# Tuning an antibody Fv against ThiS

Target, the bacterial thiamine biosynthesis protein ThiS: MIIYLNGEEHQIEAGTSLTTLVSGLVADPRGVAIERNRIIVMKSQWDQTILADGDQLEFVQFVGGG

Starting Fv: VH: QVQLQQPGAELVKPGASVKLSCKASGYDFIYDSMHWVKQRPGRGLEWIGRISPFFNLVAYNEKFKSKATLTVDKPSSTAYMALSSLTSADSAVYYCARQARRHRGALDYWGQGTTLTVSS VL: QAVVTQESALTTSPGETVTLTCRSSTGAVTERNLANWVQEKPDHLFTGLIGGTNERMPGVPARFSGSLIGDKAALTITGGQTEDEAIYFCALSQNGQRVFGGGTKLTVL

This is the structural model for those sequences.
Amino acid sequence: MIIYLNGEEHQIEAGTSLTTLVSGLVADPRGVAIERNRIIVMKSQWDQTILADGDQLEFVQFVGGG
Amino acid sequence: QVQLQQPGAELVKPGASVKLSCKASGYDFIYDSMHWVKQRPGRGLEWIGRISPFFNLVAYNEKFKSKATLTVDKPSSTAYMALSSLTSADSAVYYCARQARRHRGALDYWGQGTTLTVSS
Amino acid sequence: QAVVTQESALTTSPGETVTLTCRSSTGAVTERNLANWVQEKPDHLFTGLIGGTNERMPGVPARFSGSLIGDKAALTITGGQTEDEAIYFCALSQNGQRVFGGGTKLTVL
Repeated sequence: MIIYLNGEEHQIEAGTSLTTLVSGLVADPRGVAIERNRIIVMKSQWDQTILADGDQLEFVQFVGGG
Repeated sequence: QVQLQQPGAELVKPGASVKLSCKASGYDFIYDSMHWVKQRPGRGLEWIGRISPFFNLVAYNEKFKSKATLTVDKPSSTAYMALSSLTSADSAVYYCARQARRHRGALDYWGQGTTLTVSS
Repeated sequence: QAVVTQESALTTSPGETVTLTCRSSTGAVTERNLANWVQEKPDHLFTGLIGGTNERMPGVPARFSGSLIGDKAALTITGGQTEDEAIYFCALSQNGQRVFGGGTKLTVL
């Protein structure tokens, strides 16, 4: 199925969780924030968030204190 | 305001390599993909590939995968395309174009292009 | 790889509505193809107009709209202006690849 990572098409297996996706895409997930369809998904919800076809995901990563 | 700055021209000899640059400003460079496009007179536009700085993901048009190499330098907000084993068929205008993270597949801002001439 | 076909040239007049089309050799154009419309004006000035079939980019005049019509993607200019004289390219996404059409030269007389 197809999802959109920061606007770009990405193919994934059906039943993929956000946790699985992040572990394959980001080596160091510290400070990563994710919006799914314009709604923030808290890290505690990633394991239980199963991606759907057409999901628009926006990733940003905050670095610790400036 | 978003700007993509490219050198206007490059002149190189057949068989050589060249590294074309695209310096981005006016947005957060790492979250948007950068695309590269070739234009030759009478041949329209050809998509070369894209690079996503945040994910370190690169995708190429199969036609260009042995010709082009896409990289970025995150500190300088600069995208690069290296072209190898140059021939006269590589003479063209090459553009960088941004795909913003909040817009599916849209190439919203373009550089003015670099005219590459491969001549003996 | 798909071939993307556009009208080579169209002529319109100020105030008129004109529709440009974008066809794929591999089948009907759908929303998954993320039809993308780009305007080229003289001296290699490229501006993105539409992405995701129908999403107008910020700052693009409301007279530009994108849609699917039958098996094709379409760019409609409602009430065209003389400054809309340009070359318009569509691009379609398929399997992570992008394919540009040959471009439509729009003349506004």

The site centered on the ThiS stretch from Y4 to H10, including the N6–G7 turn, and the strand from E58 to Q61. Around them lay L25, V26, E35, R38, D53 and Q56.

Antibody residues are labeled heavy or light and numbered sequentially along each chain; unlabeled residues belong to ThiS. All structures and binding changes here were computed predictions, not experimental observations. Each mutant was built from, and compared with, the best design so far.

## Mutant 1

Heavy R104→P replaced an arginine lying against Y4 and Q56, while light N33→Q changed a residue with no lasting target contact. The pair gave a predicted gain and was kept.

Proline retained those neighbors and added G7, although heavy R102 lost its salt bridge to E58. Light Q33 stayed unengaged, so proline's fit against the turn was the likelier, though unproven, cause.

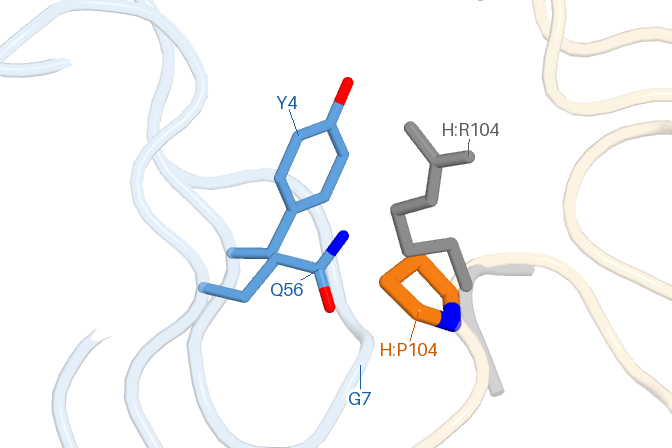
Heavy R104→P, with the old side chain gray, the new one orange, and ThiS Y4, G7 and Q56 blue. The close-ups each come from a single predicted structure, whose polar contacts are dashed; a bond that most other predictions lack is treated as absent in the text.

## Mutant 2

Heavy Y31→H came with heavy H103→Y. The old tyrosine had touched F59 and V60 and hydrogen-bonded to N6 and Q61; the old histidine had no steady partner. Both substitutions were carried forward after a predicted gain.

Heavy H31 gave up only F59, heavy Y103 grazed R38, and heavy R102 regained its E58 salt bridge. The benefit may therefore have been indirect.

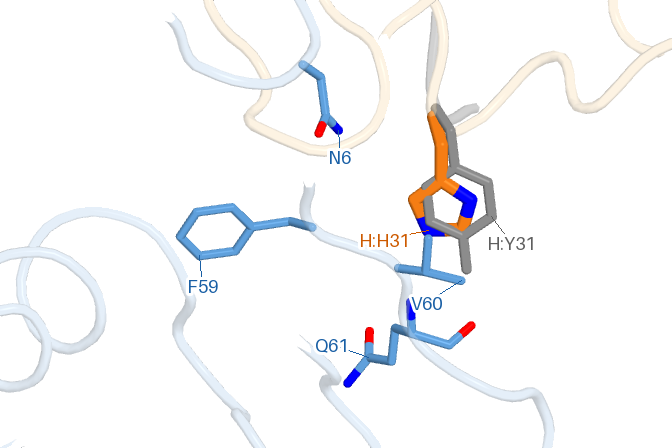
Heavy Y31→H beside N6, F59, V60 and Q61.

## Mutant 3

Heavy Q99→H altered a contact with E8, and heavy Y103→F removed the hydroxyl from the ring grazing R38. Predicted binding was essentially unchanged, and neither was adopted.

Histidine hydrogen-bonded to E8 and touched G7, but heavy R101 lost its backbone hydrogen bond to G7, and heavy P104 left Y4 and Q56. These changes plausibly canceled out.

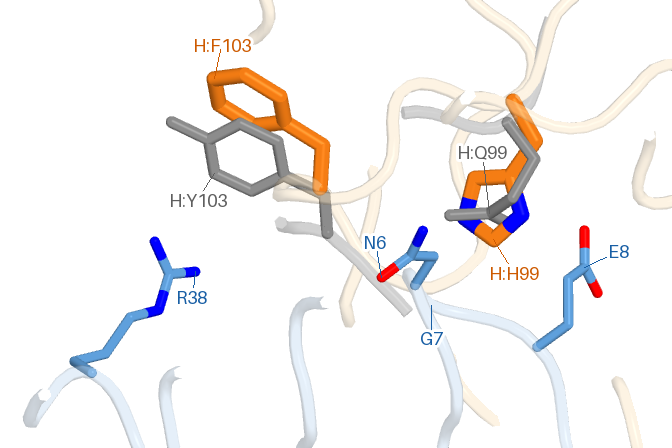
Heavy Q99→H and Y103→F with N6, G7, E8 and R38.

## Mutant 4

Heavy S33→L removed a hydroxyl bonded to E8, and heavy R101→S shortened a residue that touched N6 and V60 and formed a salt bridge with E58. A large predicted loss followed.

Leucine touched E8 without bonding, and heavy H35 also lost its E8 hydrogen bond. Serine hydrogen-bonded to E58 but offered no charge. Poorer pairing with both glutamates probably contributed.

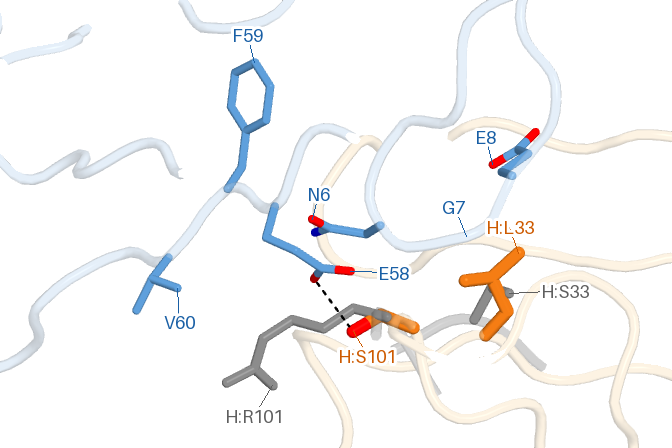
Heavy S33→L and R101→S with N6, E8, E58 and V60.

## Mutant 5

Heavy S33→R replaced the same E8 partner, while heavy P104→S removed the ring resting on Y4, G7 and Q56. The predicted loss was large.

No reliable pose emerged, so contacts could not explain it. Arginine might have crowded the space near E8, or serine might have loosened the loop.

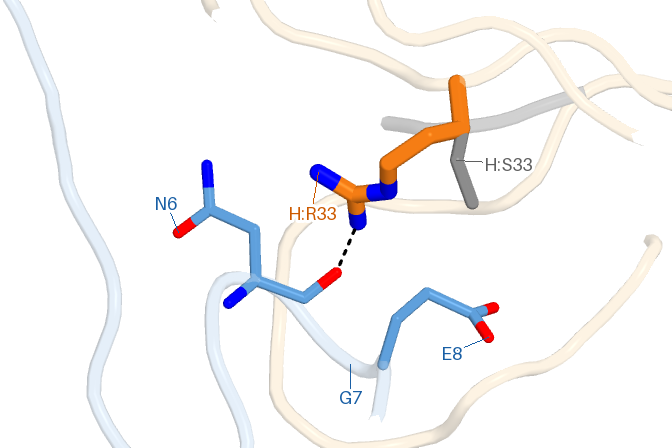
Heavy S33→R near N6, G7 and E8.

## Mutant 6

Heavy R102→K changed the arginine bridging E35 and E58, and light L34→H changed a leucine against Y4. Together they produced a large predicted loss.

Histidine held Y4 and added a hydrogen bond. Lysine lost the salt bridges yet remained near positively charged R38, suggesting that arginine's reach and broad guanidinium group mattered beyond charge alone.

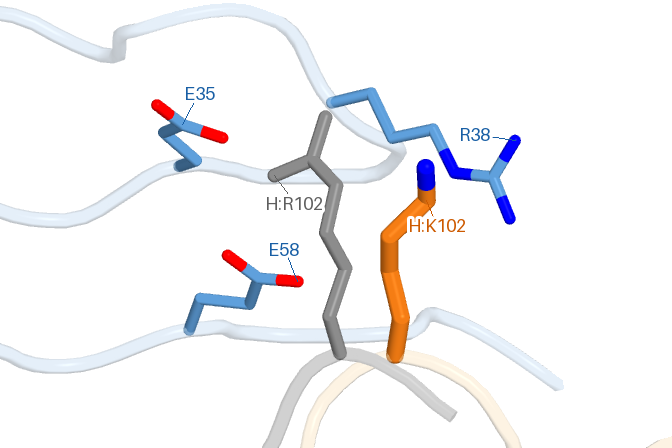
Heavy R102→K among E35, R38 and E58.

## Mutant 7

Heavy Q99→V replaced the glutamine against E8, and light G96→Q added a side chain where glycine had only brushed E9. This was a predicted gain, and both were retained.

Valine settled against G7, and heavy G105 formed a backbone hydrogen bond with that glycine. Light Q96 lay against E9 and bonded to it through its own backbone. Either substitution could have improved the fit around the turn.

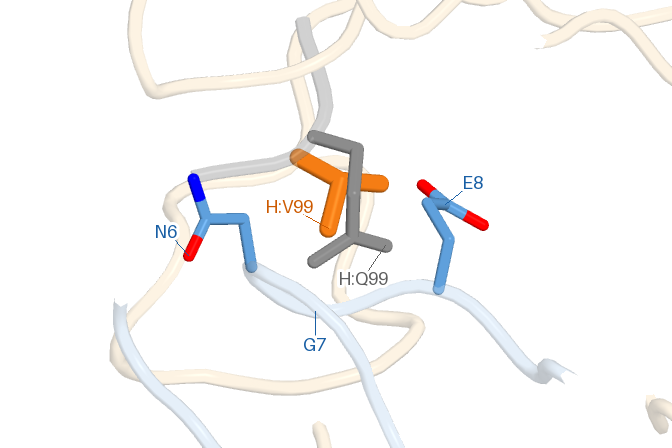
Heavy Q99→V beside N6, G7 and E8.

## Mutant 8

Heavy F55→Y added a hydroxyl to the ring contacting L5, N6, L25 and F59, while heavy R102→Q neutralized the partner of E35 and E58. The result was a predicted loss.

Tyrosine hydrogen-bonded to N6 but left F59, and glutamine touched E58 without any salt bridge. The new bond apparently could not make up the difference.

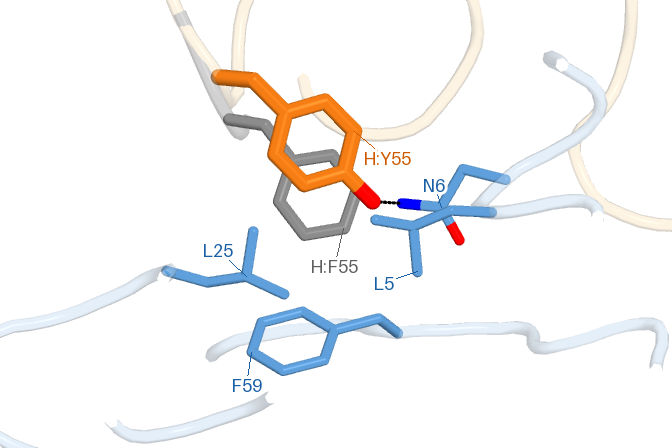
Heavy F55→Y against L5, N6, L25 and F59.

## Mutant 9

Heavy H31→F replaced the histidine touching V60 and bonded to the Q61 backbone; heavy R102→P removed the arginine between E35 and E58. The model returned a large predicted loss.

Phenylalanine covered F59 through Q61 without that hydrogen bond, and proline hardly reached R38 or E58. Heavy R101 also lost its G7 bond, so loop distortion may have compounded the missing charge.

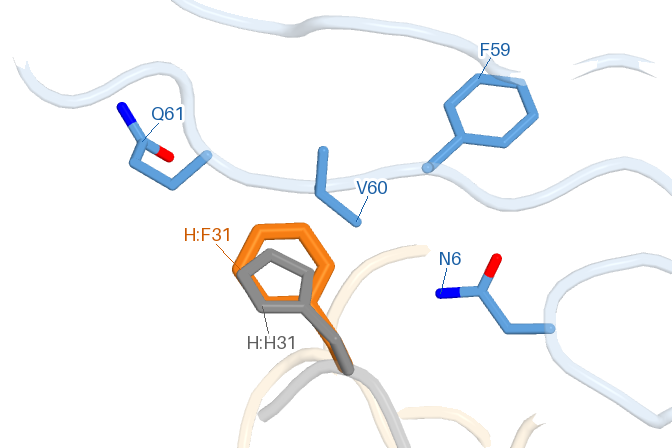
Heavy H31→F alongside N6, F59, V60 and Q61.

## Mutant 10

Heavy V99→D and heavy P104→I changed residues resting on G7, the proline also meeting Y4 and Q56. They brought a large predicted loss.

The complex was too uncertain to interpret. Placing aspartate near acidic E8 and giving up proline's rigidity were both possible costs.

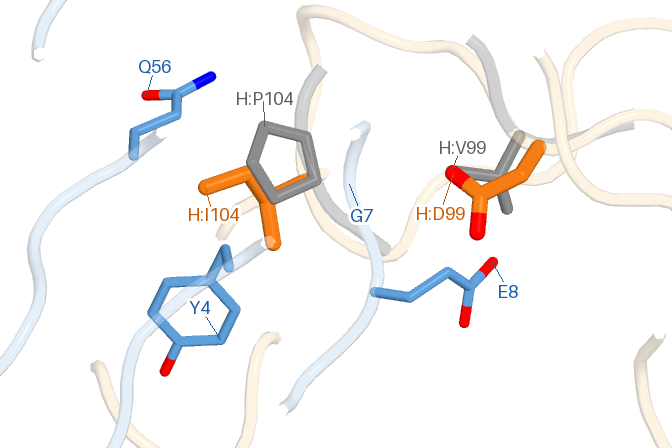
Heavy V99→D and P104→I with Y4, G7, E8 and Q56.

## Mutant 11

Heavy S33→Y enlarged the serine bonded to E8, and heavy R101→L replaced an arginine paired with E58. A predicted loss resulted.

Tyrosine touched N6 and E8, and leucine touched N6 and E58, but their predecessors' polar bonds vanished. Packing seemed an inadequate replacement, even with a new salt bridge from light R98 to E8.

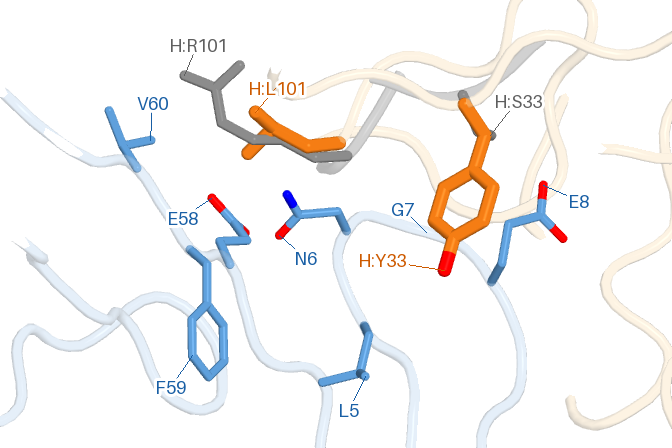
Heavy S33→Y and R101→L with N6, G7, E8 and E58.

## Mutant 12

Heavy F54→Y modified the ring against V26, F59 and Q61, and heavy P104→E replaced the proline on Y4, G7 and Q56. This mutant showed a large predicted loss.

Tyrosine kept its neighbors and hydrogen-bonded to Q61. Glutamate bonded to Q56 but abandoned Y4 and G7, making it the stronger suspect, although neither substitution was tested alone.

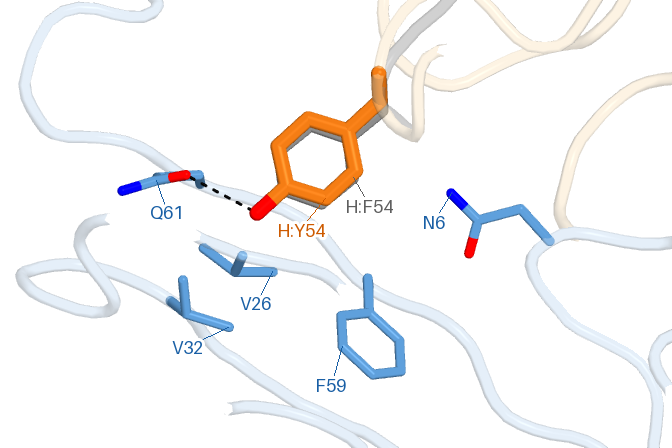
Heavy F54→Y near V26, F59 and Q61.

## Mutant 13

Heavy H35→R changed a hydrogen-bond partner of E8, and light Q96→H changed the residue against E9. The outcome was a large predicted loss.

Arginine formed a salt bridge with E8, but light H96 traded E9 for I2, and heavy R101 lost its G7 bond. The added charge pair perhaps came at the expense of fit.

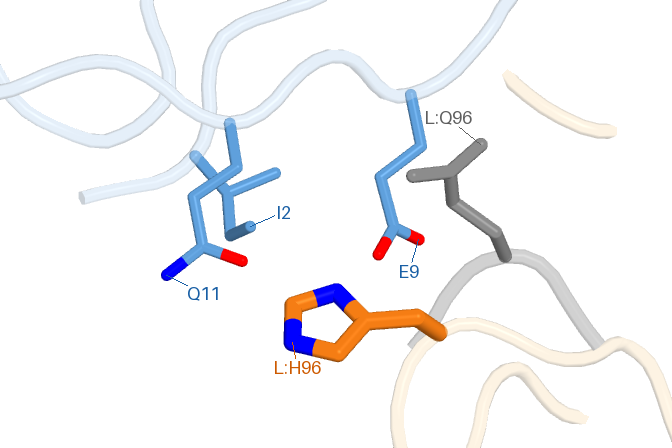
Light Q96→H with I2, E9 and Q11.

## Mutant 14

Heavy R101→N and heavy R102→N replaced the arginines paired with E58, the latter also with E35. The predicted loss was again large.

Both asparagines made backbone hydrogen bonds, but the salt bridges and the packing against E58 disappeared. That pointed to a need for long, positive side chains here.

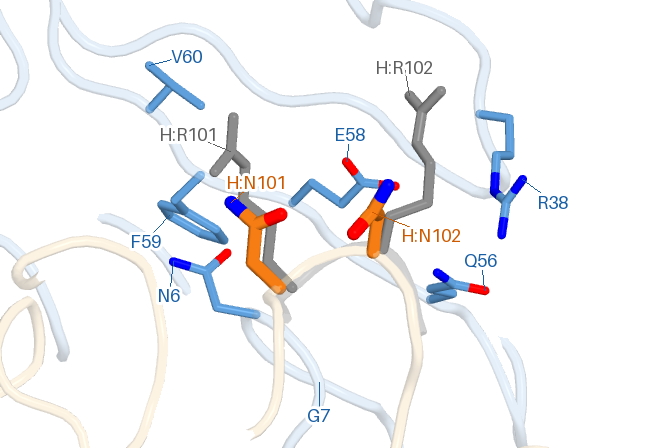
Heavy R101→N and R102→N with N6, G7, R38, Q56 and E58.

## Mutant 15

Heavy Y103→R replaced the tyrosine skimming R38, while heavy P104→R restored the original residue where proline met Y4, G7 and Q56. The combination gave a predicted loss.

Heavy R103 scarcely touched G7, heavy R104 held only Q56, and heavy R101 lost its G7 bond. Extra positive charge seemingly did not compensate for poorer seating of the loop.

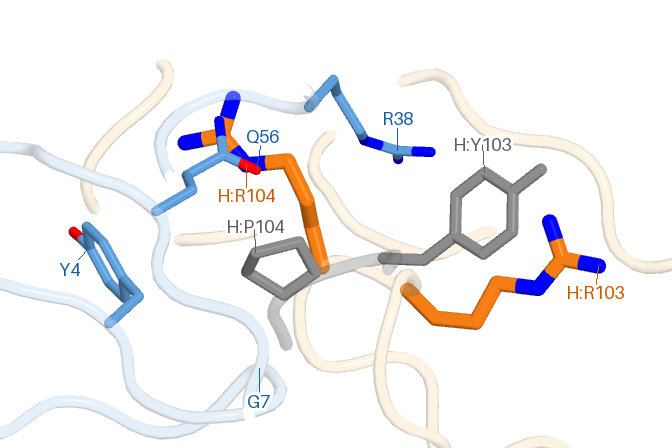
Heavy Y103→R and P104→R with Y4, G7, R38 and Q56.

## The final design and what the predictions favored

Mutant 7 was the overall best, a large predicted gain over the start with a confidently modeled interface. It carried heavy Y31→H, Q99→V, H103→Y and R104→P, plus light N33→Q and G96→Q.

Final Fv: VH: QVQLQQPGAELVKPGASVKLSCKASGYDFIHDSMHWVKQRPGRGLEWIGRISPFFNLVAYNEKFKSKATLTVDKPSSTAYMALSSLTSADSAVYYCARVARRYPGALDYWGQGTTLTVSS VL: QAVVTQESALTTSPGETVTLTCRSSTGAVTERQLANWVQEKPDHLFTGLIGGTNERMPGVPARFSGSLIGDKAALTITGGQTEDEAIYFCALSQNQQRVFGGGTKLTVL

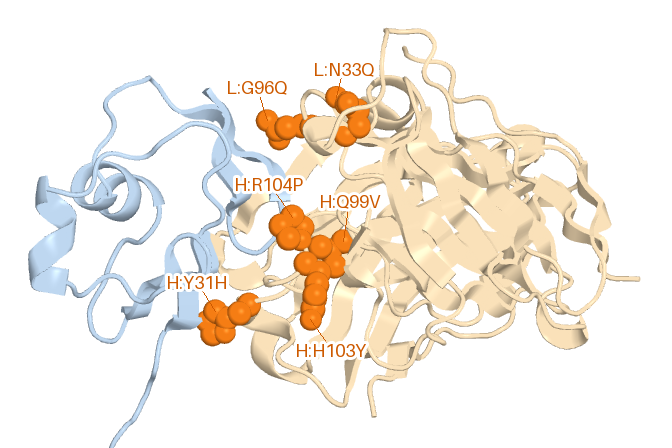
The final complex, with ThiS pale blue, the Fv pale orange, and side chains that differ from the start as orange spheres.

Because substitutions came in pairs, preferences at single positions remained inferences. The predictions most consistently favored arginines at heavy 101 and 102, both paired with E58 and the latter with E35, and proline at heavy 104 against Y4, G7 and Q56.

Around the turn, they favored a close fit: small, polar heavy S33 and heavy H35 hydrogen-bonding to E8, compact heavy V99 on G7, backbone bonds from heavy R101 and G105 to G7, and light Q96 along E9. Aromatic heavy F54 and F55 covered the hydrophobic patch around F59, while heavy H31 bonded to the Q61 backbone.

The modeled results argued against bulky residues at heavy 33 or 35, acids at heavy 99 or 104, and replacing the proline or either arginine, even with lysine at heavy 102. A new hydrogen bond or salt bridge generally brought no predicted gain when these established contacts were lost with it.